The starting design is a helical minibinder of 63 residues, set against a Na+/H+ antiporter from Pseudomonas fluorescens, possibly just one domain of it. Every structure and outcome here is a model's prediction, and no binding has been measured.

Target sequence: MRGIQKSPDDQRRGEVRDAWRKTAEAAIHALEAEEAKPQDAAEAALATELKGRIMSEYRHQLEVFNDSAEAQALAFQMDLLERRLRLKALRAQRLELYKLSRLHQIGDDVLREVLADLDLSEANLGQVK

Starting binder: MTFEELRELFPEMSEEDAEDFLEVLRDRGIVPEAGRIIYEQTMAQPEDVREDFREYIRELRRQ

The two are predicted to dock like this:
């Protein structure tokens, strides 16, 4: 590789990856530096839990942009599994929604509206990552 | 390894699905060796998991 000049597209992809890596690291650092105020003790516990969830998302992004083939493969497989699990959950929502309609607990307009929202949720699974 | 060498390792994918997978790898900055690992792990799985993989690749290509 080093004896062969990389294409401009390959070099730009590397620069974009480095930028995403550095920005994700900066986000994690900023969240680690955030401190709860004493008078907000109950909110501090909630904030700690939410901070951990958000930081985990950025750490996942770092694995996606990791140069290790094993890390990239793991991140890809984790995204595929997450999609599978979320699709399973969406199917369960649709089944329950049709049951509510069959039992006359919702009208046709409500059924149509919620189905449309579930369809949007499914479409966003392919985009949010 | 190169993407050309990687392409020769996809005997259980259609040409269309293999091209889609390679393009996803290139667009995402995933190195060829990672693509090999993903392929081998996926092809060792039951058919429903393999079909989920192919559908995911097609969805990523539509983005």
């Amino acid at each position: 590789m080093r004896g062969i000049q990389k294409s401009p597209d390959d070099q730009r992809r590397g620069e974009v990856r480095d930028a995403w890596r550095k920005t994700a690291e900066a986000a994690i650092h900023a969240l680690e530096a955030e401190e709860a105020k004493p008078q907000d003790a109950a909110e501090a516990a909630l904030a700690t839990e939410l901070k951990g969830r958000i930081m985990s998302e950025y750490r996942h992004q770092l694995e996606v942009f990791n140069d290790s083939a094993e890390a990239q493969a793991l991140a890809f497989q984790m995204d595929l599994l997450e999609r599978r699990l979320r699709l399973k959950a969406l199917r369960a929502q649709r089944l329950e929604l049709y049951k509510l309609s069959r039992l006359h607990q919702i009208g046709d307009d409500v059924l149509r509206e919620v189905l449309a929202d579930l369809d949007l949720s499914e479409a966003n699974l392919g985009q949010v990552k | 390894m190169t993407f050309e060498e990687l392409r020769e390792l996809f005997p259980e994918m259609s040409e269309e699905d293999a091209e889609d997978f390679l393009e996803v790898l290139r667009d995402r900055g995933i190195v060829p060796e990672a693509g090999r690992i993903i392929y081998e792990q996926t092809m060792a799985q039951p058919e429903d998991v393999r079909e989920d993989f192919r559908e995911y690749i097609r969805e990523l290509r539509r983005q």

The binder lies along a target helix, using its third and fourth helices and the loop before them. Binder Val31, Ala34, Ile37 and Ile38 cover target Ala69 and Ala73, while binder Phe53, Tyr56 and Ile57 gather around target Phe76 and Leu80. Polar groups reach the target's Gln72, Gln77, Arg83 and Arg84. Each trial mutates the best design so far, the incumbent, and is compared with it.

Trial 1 changes Phe10 to Leu and Gly29 to Leu, and the pair is favored by the calculation. Position 10 has no stable target contact either way. Gly29, in the loop before helix 3, offers only a backbone hydrogen bond to target Gln72, whereas leucine nestles against the target's Arg13, Val16, Arg17 and Phe65. Arginine's long carbon stem makes a reasonable partner for a nonpolar group, so this new packing is the likely source of the gain, though it is not tested alone. Both mutations are carried forward.

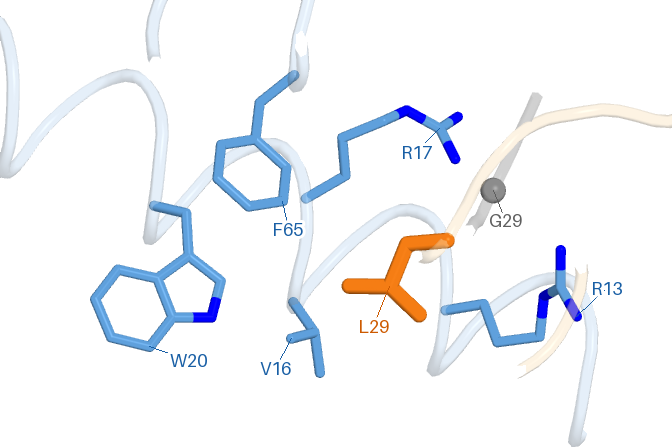
Gly29 to Leu, old side chain in gray and new in orange, with target Arg13, Val16, Arg17, Trp20 and Phe65 in blue. The close-ups each come from a single predicted structure, whose polar contacts are dashed; the text goes by what most predictions agree on, which may be fewer bonds.

Trial 2, Glu59 to Trp with Gln63 to Tyr, scores far below the incumbent. On helix 4, Glu59 forms a salt bridge with target Arg83; tryptophan leans on Arg83, Leu125 and Gly126 but cannot pair with the charge. The terminal tyrosine loses glutamine's contact with target Gln127, the binder shifts, and its Leu29 leaves target Arg13.

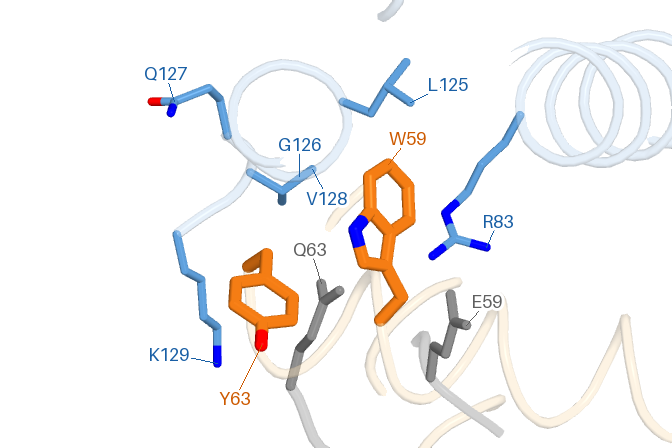
Glu59 to Trp and Gln63 to Tyr, with target Arg83 and Leu125 through Lys129.

In trial 3, Glu33 to Asn and Ile57 to Glu come out far behind in the prediction. The original residues only graze target Ala69 and Phe76, respectively, yet the variant cannot be placed reliably. A charge at 57, among nonpolar neighbors, may disturb the binder's own packing.

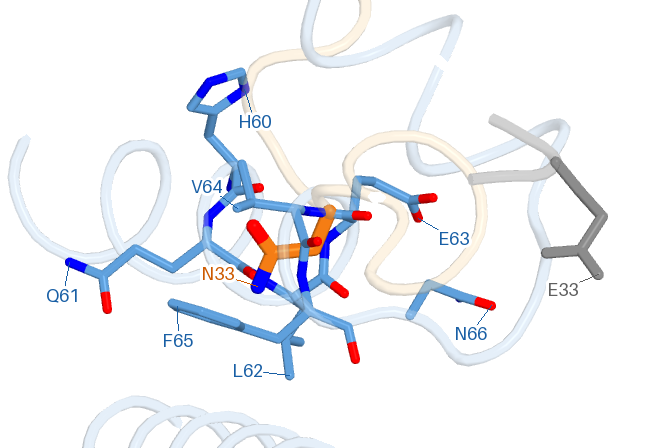
Glu33 to Asn, overlaid on the earlier pose, with target His60 through Asn66.

Trial 4 combines Val24 to Leu, in helix 2, with Glu33 to Asp, and is strongly disfavored by the calculation. No dependable binding mode emerges. Val24 has only marginal contact with target Phe76, as Glu33 does with Ala69, so the contacts do not explain the result.

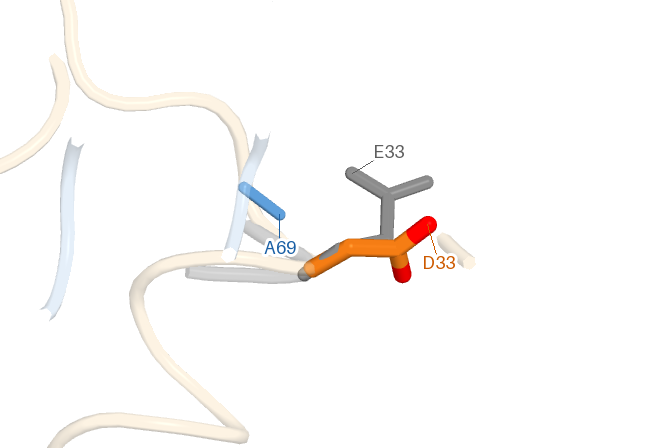
Glu33 to Asp, overlaid on the earlier pose, with target Ala69.

Arg26 to Glu and Ala34 to Leu make up trial 5, which scores far below the incumbent. The binder's placement becomes uncertain. Arg26 merely skims target Arg13, but Ala34 sits directly against target Ala69. Alanine facing alanine lets helices approach closely, and leucine may be too bulky for that gap.

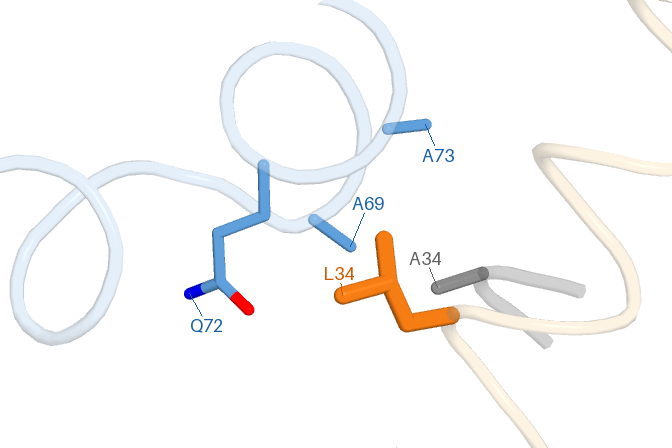
Ala34 to Leu, with target Ala69, Gln72 and Ala73.

Trial 6 takes Tyr56 to Arg and Leu60 to Gly, and comes out far behind, without a trustworthy pose. Tyr56 spreads its ring across the target's Phe76, Leu80 and Arg83; arginine would remove that surface and bring like charges together. Leu60 is only at the fringe of target Gly126, but glycine could also loosen helix 4.

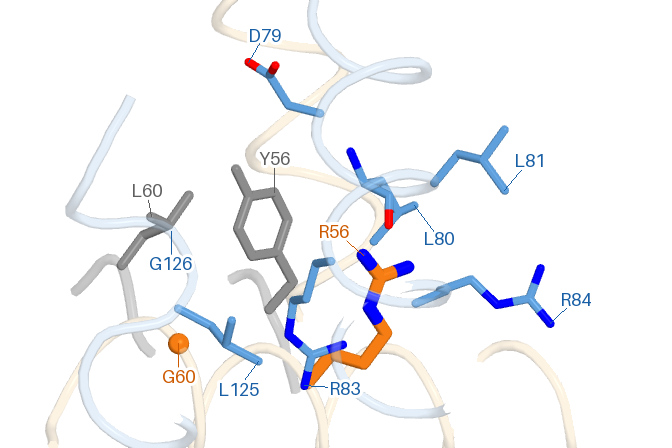
Tyr56 to Arg and Leu60 to Gly, overlaid on the earlier pose, with target Asp79, Leu80, Arg83 and Arg84.

The calculation heavily disfavors trial 7, Ala34 to Pro with Ile37 to Val. The original residues both meet target Ala69, with Ile37 also covering Glu70 and Ala73, and the variant finds no convincing position. Proline lacks the amide hydrogen used in helical bonding and may distort this part of helix 3.

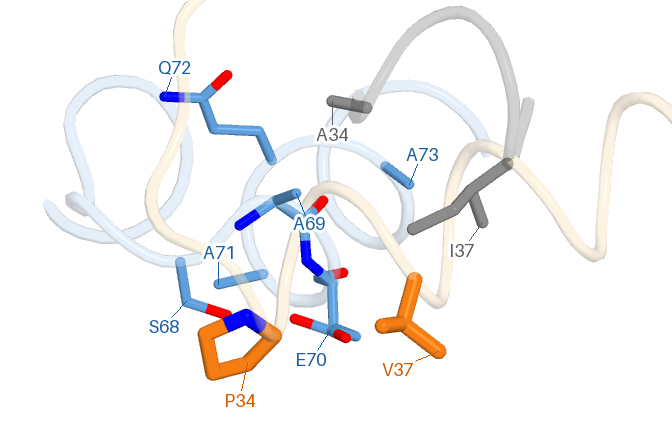
Ala34 to Pro and Ile37 to Val, overlaid on the earlier pose, with target Ser68 through Ala73.

Trial 8 pairs Val31 to Ile with Ile37 to Val and comes out ahead in the prediction. In the loop, Ile31 keeps valine's contact with target Ala69 and its backbone hydrogen bond to Gln72. Val37 retains only target Ala73, while binder Ala34 gains contact with Gln72. The helices may be seating a little differently, though the contacts do not clearly account for the gain. Both mutations join the incumbent, and the tolerance of Val37 points to proline as the trouble in trial 7.

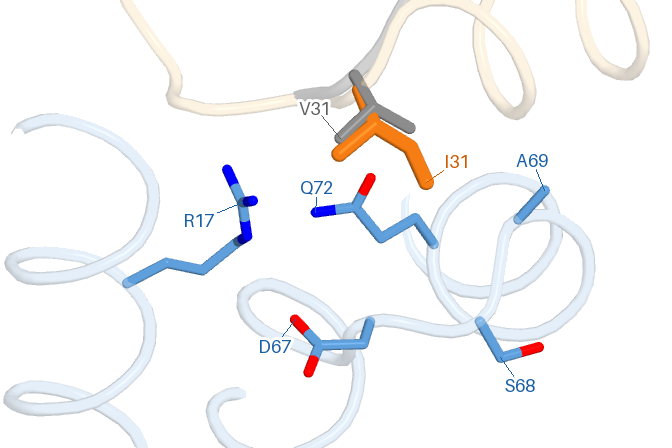
Val31 to Ile, with target Arg17, Asp67, Ser68, Ala69 and Gln72.

With Val37 to Ile and Tyr56 to Phe, trial 9 scores level with the incumbent, which stays. Ile37 recovers target Ala69 and Glu70, while binder Ala34 loses Gln72. Phe56 keeps the target's Phe76, Leu80 and Arg83 and adds Asp79, suggesting that the ring matters more than the hydroxyl.

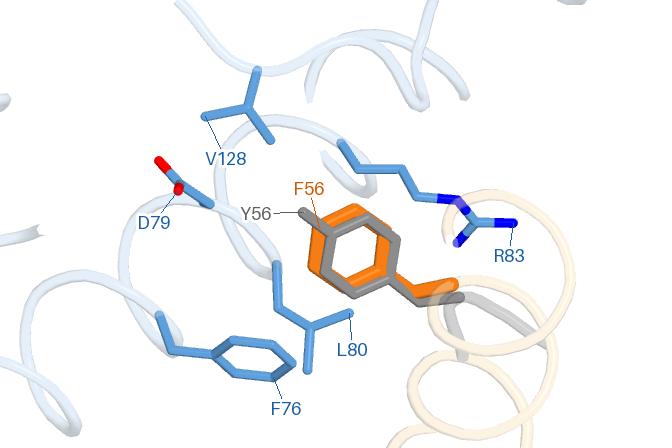
Tyr56 to Phe, with target Phe76, Asp79, Leu80, Arg83 and Val128.

Trial 10, Pro11 to Asp with Leu25 to Ala, is strongly disfavored. Neither original residue touches the target consistently, yet the complex is no longer predicted with confidence. Losing a loop proline or a helix 2 leucine could unsettle the binder's fold, but the contacts offer no explanation.

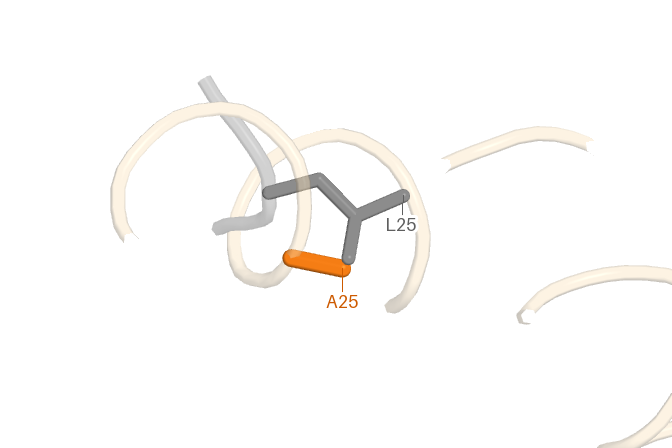
Leu25 to Ala, overlaid on the earlier pose, with no target residue near enough to draw.

Trial 11 changes Arg28 to Thr and Leu29 to Met, and scores below the incumbent. At the end of helix 2, Arg28 rests on target Val128, which the shorter threonine misses. Met29 keeps target Val16, Phe65 and the backbone bond to Gln72, but lacks the incumbent's contact with Arg13 and backbone bond to Arg17. Binder Arg26 gains a backbone bond to target Arg13, apparently too little compensation.

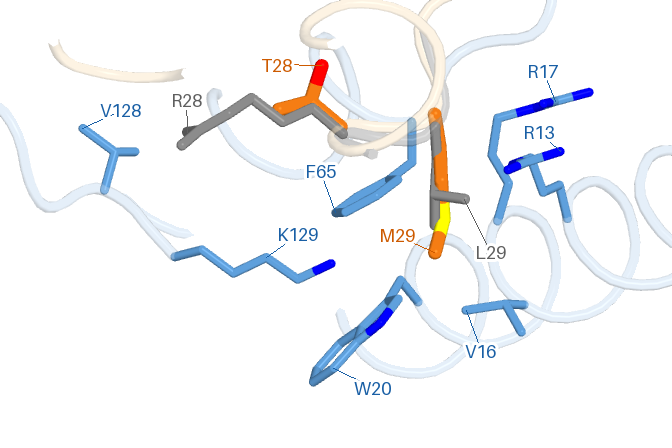
Leu29 to Met and Arg28 to Thr, with target Arg13, Val16, Arg17, Phe65 and Val128.

Phe3 to Tyr and Glu59 to Asp, in trial 12, come out about even and are not kept. Position 3, in helix 1, remains peripheral to target Arg13, and binder Arg26 moves against that same arginine despite their like charges. Asp59 preserves the salt bridge to target Arg83, so either acid seems to serve.

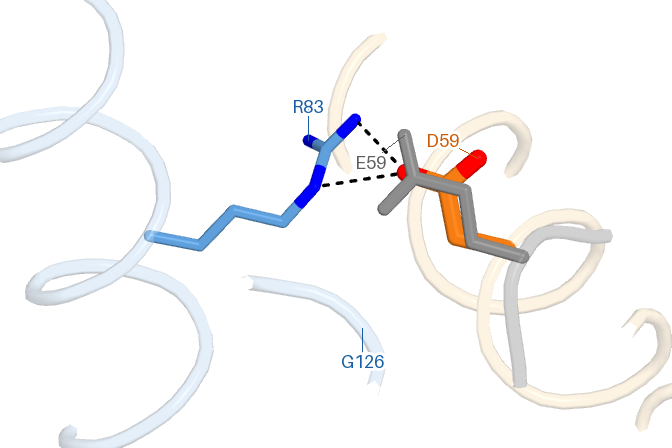
Glu59 to Asp, with target Arg83 and Gly126.

Trial 13 introduces Asp52 to Tyr and Glu59 to Gln, and falls far behind in the prediction. These helix 4 acids pair with target Arg84 and Arg83, respectively, and without them the pose is unresolved. Glutamine keeps roughly glutamate's shape, so lost charge is a plausible cause, although tyrosine's bulk may contribute.

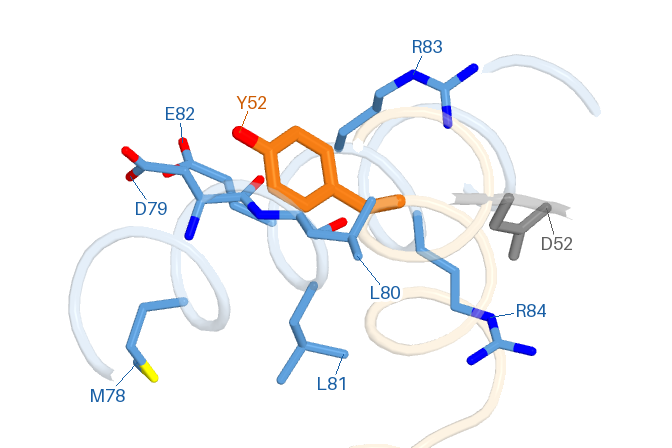
Asp52 to Tyr, overlaid on the earlier pose, with target Met78 through Arg84.

In trial 14, Glu19 to Asp with Val37 to Ile is neither favored nor disfavored, and the incumbent stands. Position 19, in helix 2, makes no lasting target contact. Ile37 again regains target Ala69 and Glu70, while contact with Gln72 passes from binder Ala34 to Ile30. Valine and isoleucine look interchangeable at 37, which hints that Ile31 supplied the gain in trial 8.

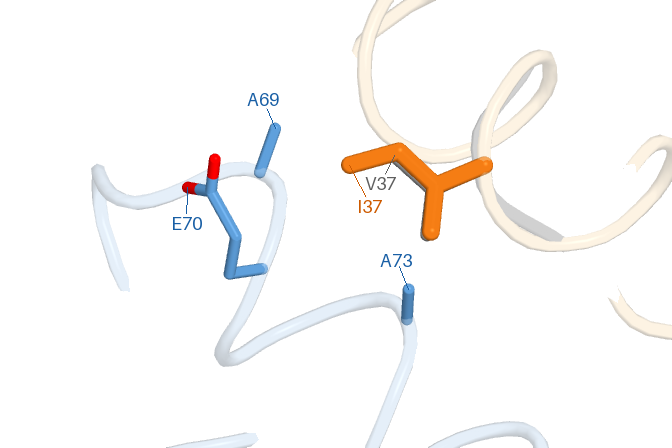
Val37 to Ile, with target Ala69, Glu70 and Ala73.

Trial 15, Val49 to Trp with Leu60 to Met, is disfavored by the calculation. Tryptophan turns a glancing contact with target Arg84 into packing against Leu80, Leu81 and Arg84, and Met60 trades target Gly126 for Phe76. Target Gln77 loses its hydrogen bond to binder Gln41 and gains one to the Ile38 backbone. The added bulk on helix 4 may disturb the neighboring fit.

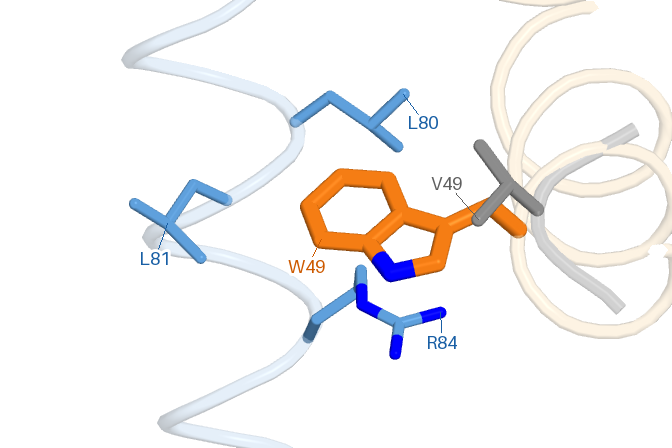
Val49 to Trp, with target Leu80, Leu81 and Arg84.

Leu29 to Asn and Leu60 to Val put trial 16 behind in the prediction. Polar Asn29 stays against the target's Arg13, Val16 and Arg17 but gives up Phe65 and the backbone bond to Gln72. The shorter Val60 hardly reaches target Gly126, binder Gln63 loses its hydrogen bond there, and binder Ile57 leaves target Phe76. Both sites appear to loosen.

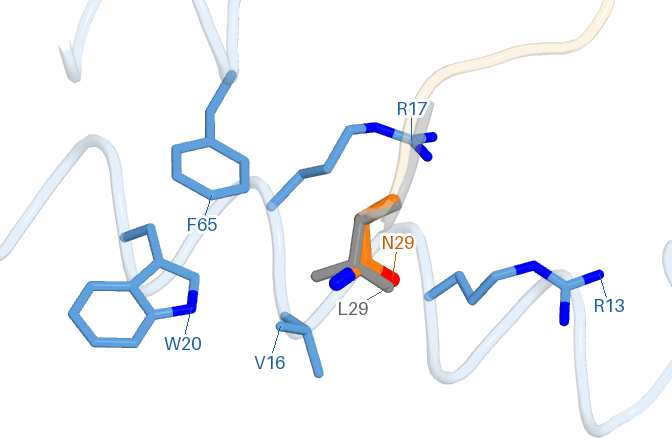
Leu29 to Asn, with target Arg13, Val16, Arg17, Trp20 and Phe65.

Trial 17 makes the mutations Arg28 to Gln and Ala34 to Ser, and scores far below the incumbent. Gln28 still meets target Val128. Ser34 adds hydrogen bonds to target Gln72 and the Ala69 backbone, but binder Ile31 loses Ala69 and binder Gln41 loses its bond to target Gln77. A buried hydroxyl must shed water and find room, which may cost more than its bonds return.

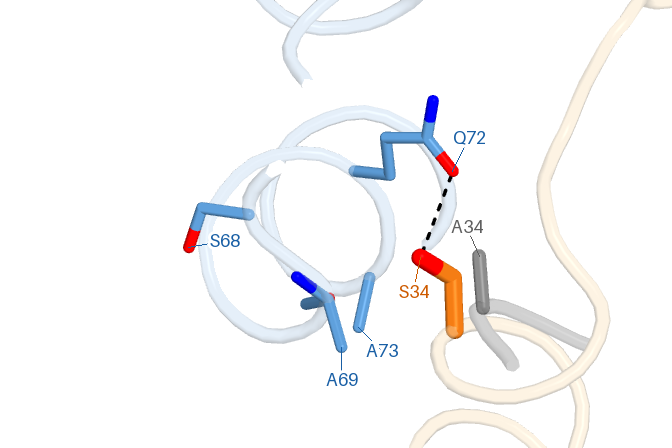
Ala34 to Ser, with target Ser68, Ala69, Gln72 and Ala73.

Trial 18, Leu29 to Asp with Gln63 to Thr, is strongly disfavored. Asp29 retains only the backbone bond to target Gln72 and forms no salt bridge with the nearby arginines, suggesting that this site prefers nonpolar surface. Thr63 loses the hydrogen bond to target Gly126 and the contact with Gln127, and binder Ile30 moves from target Phe76 to Gln72.

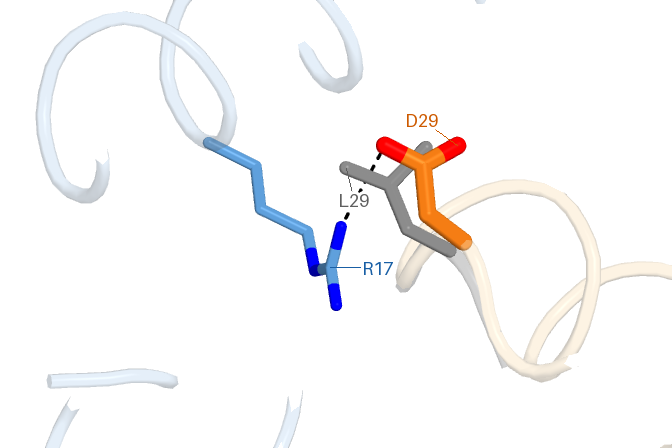
Leu29 to Asp, with the old binder overlaid on the new pose and target Arg17 drawn.

The best design overall comes from trial 8 and carries Phe10 to Leu, Gly29 to Leu, Val31 to Ile and Ile37 to Val. It scores far above the start, with a confidently predicted interface.

Final binder: MTFEELRELLPEMSEEDAEDFLEVLRDRLIIPEAGRVIYEQTMAQPEDVREDFREYIRELRRQ

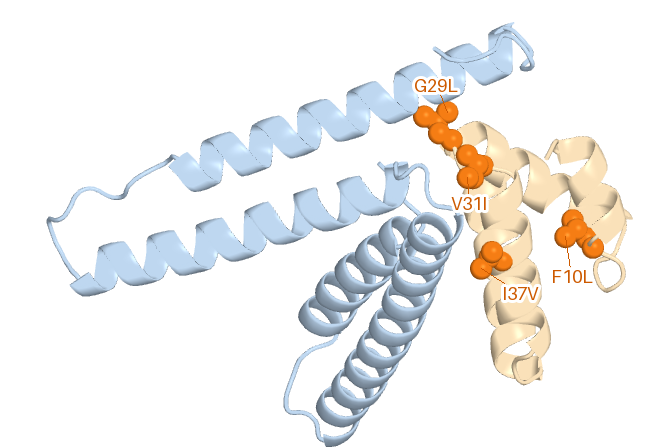
The final complex, target in pale blue and binder in pale orange, with side chains that differ from the start as orange spheres.

For this target, the predictions favor leucine at binder position 29, against target Arg13, Val16 and Phe65, and isoleucine at 31, with the loop backbone bonded to target Gln72. Helix 3 fits with alanine at 34 and valine or isoleucine at 37, facing target Ala69 and Ala73, while its Gln41 and Thr42 bond to target Gln77. Around target Phe76 and Leu80, the favored designs keep nonpolar residues at 30, 38, 53 and 57 and an aromatic ring at 56. Acids at 48, 52 and 59 answer target Arg84 and Arg83, and binder Leu60 and Gln63 hold the edge near target Gly126.

Because mutations came in pairs, individual blame remains an inference. Still, the predictions argue against polar residues at 29, anything larger, polar or helix-distorting at 34, neutralizing the helix 4 acids, and adding bulk merely to gain contacts.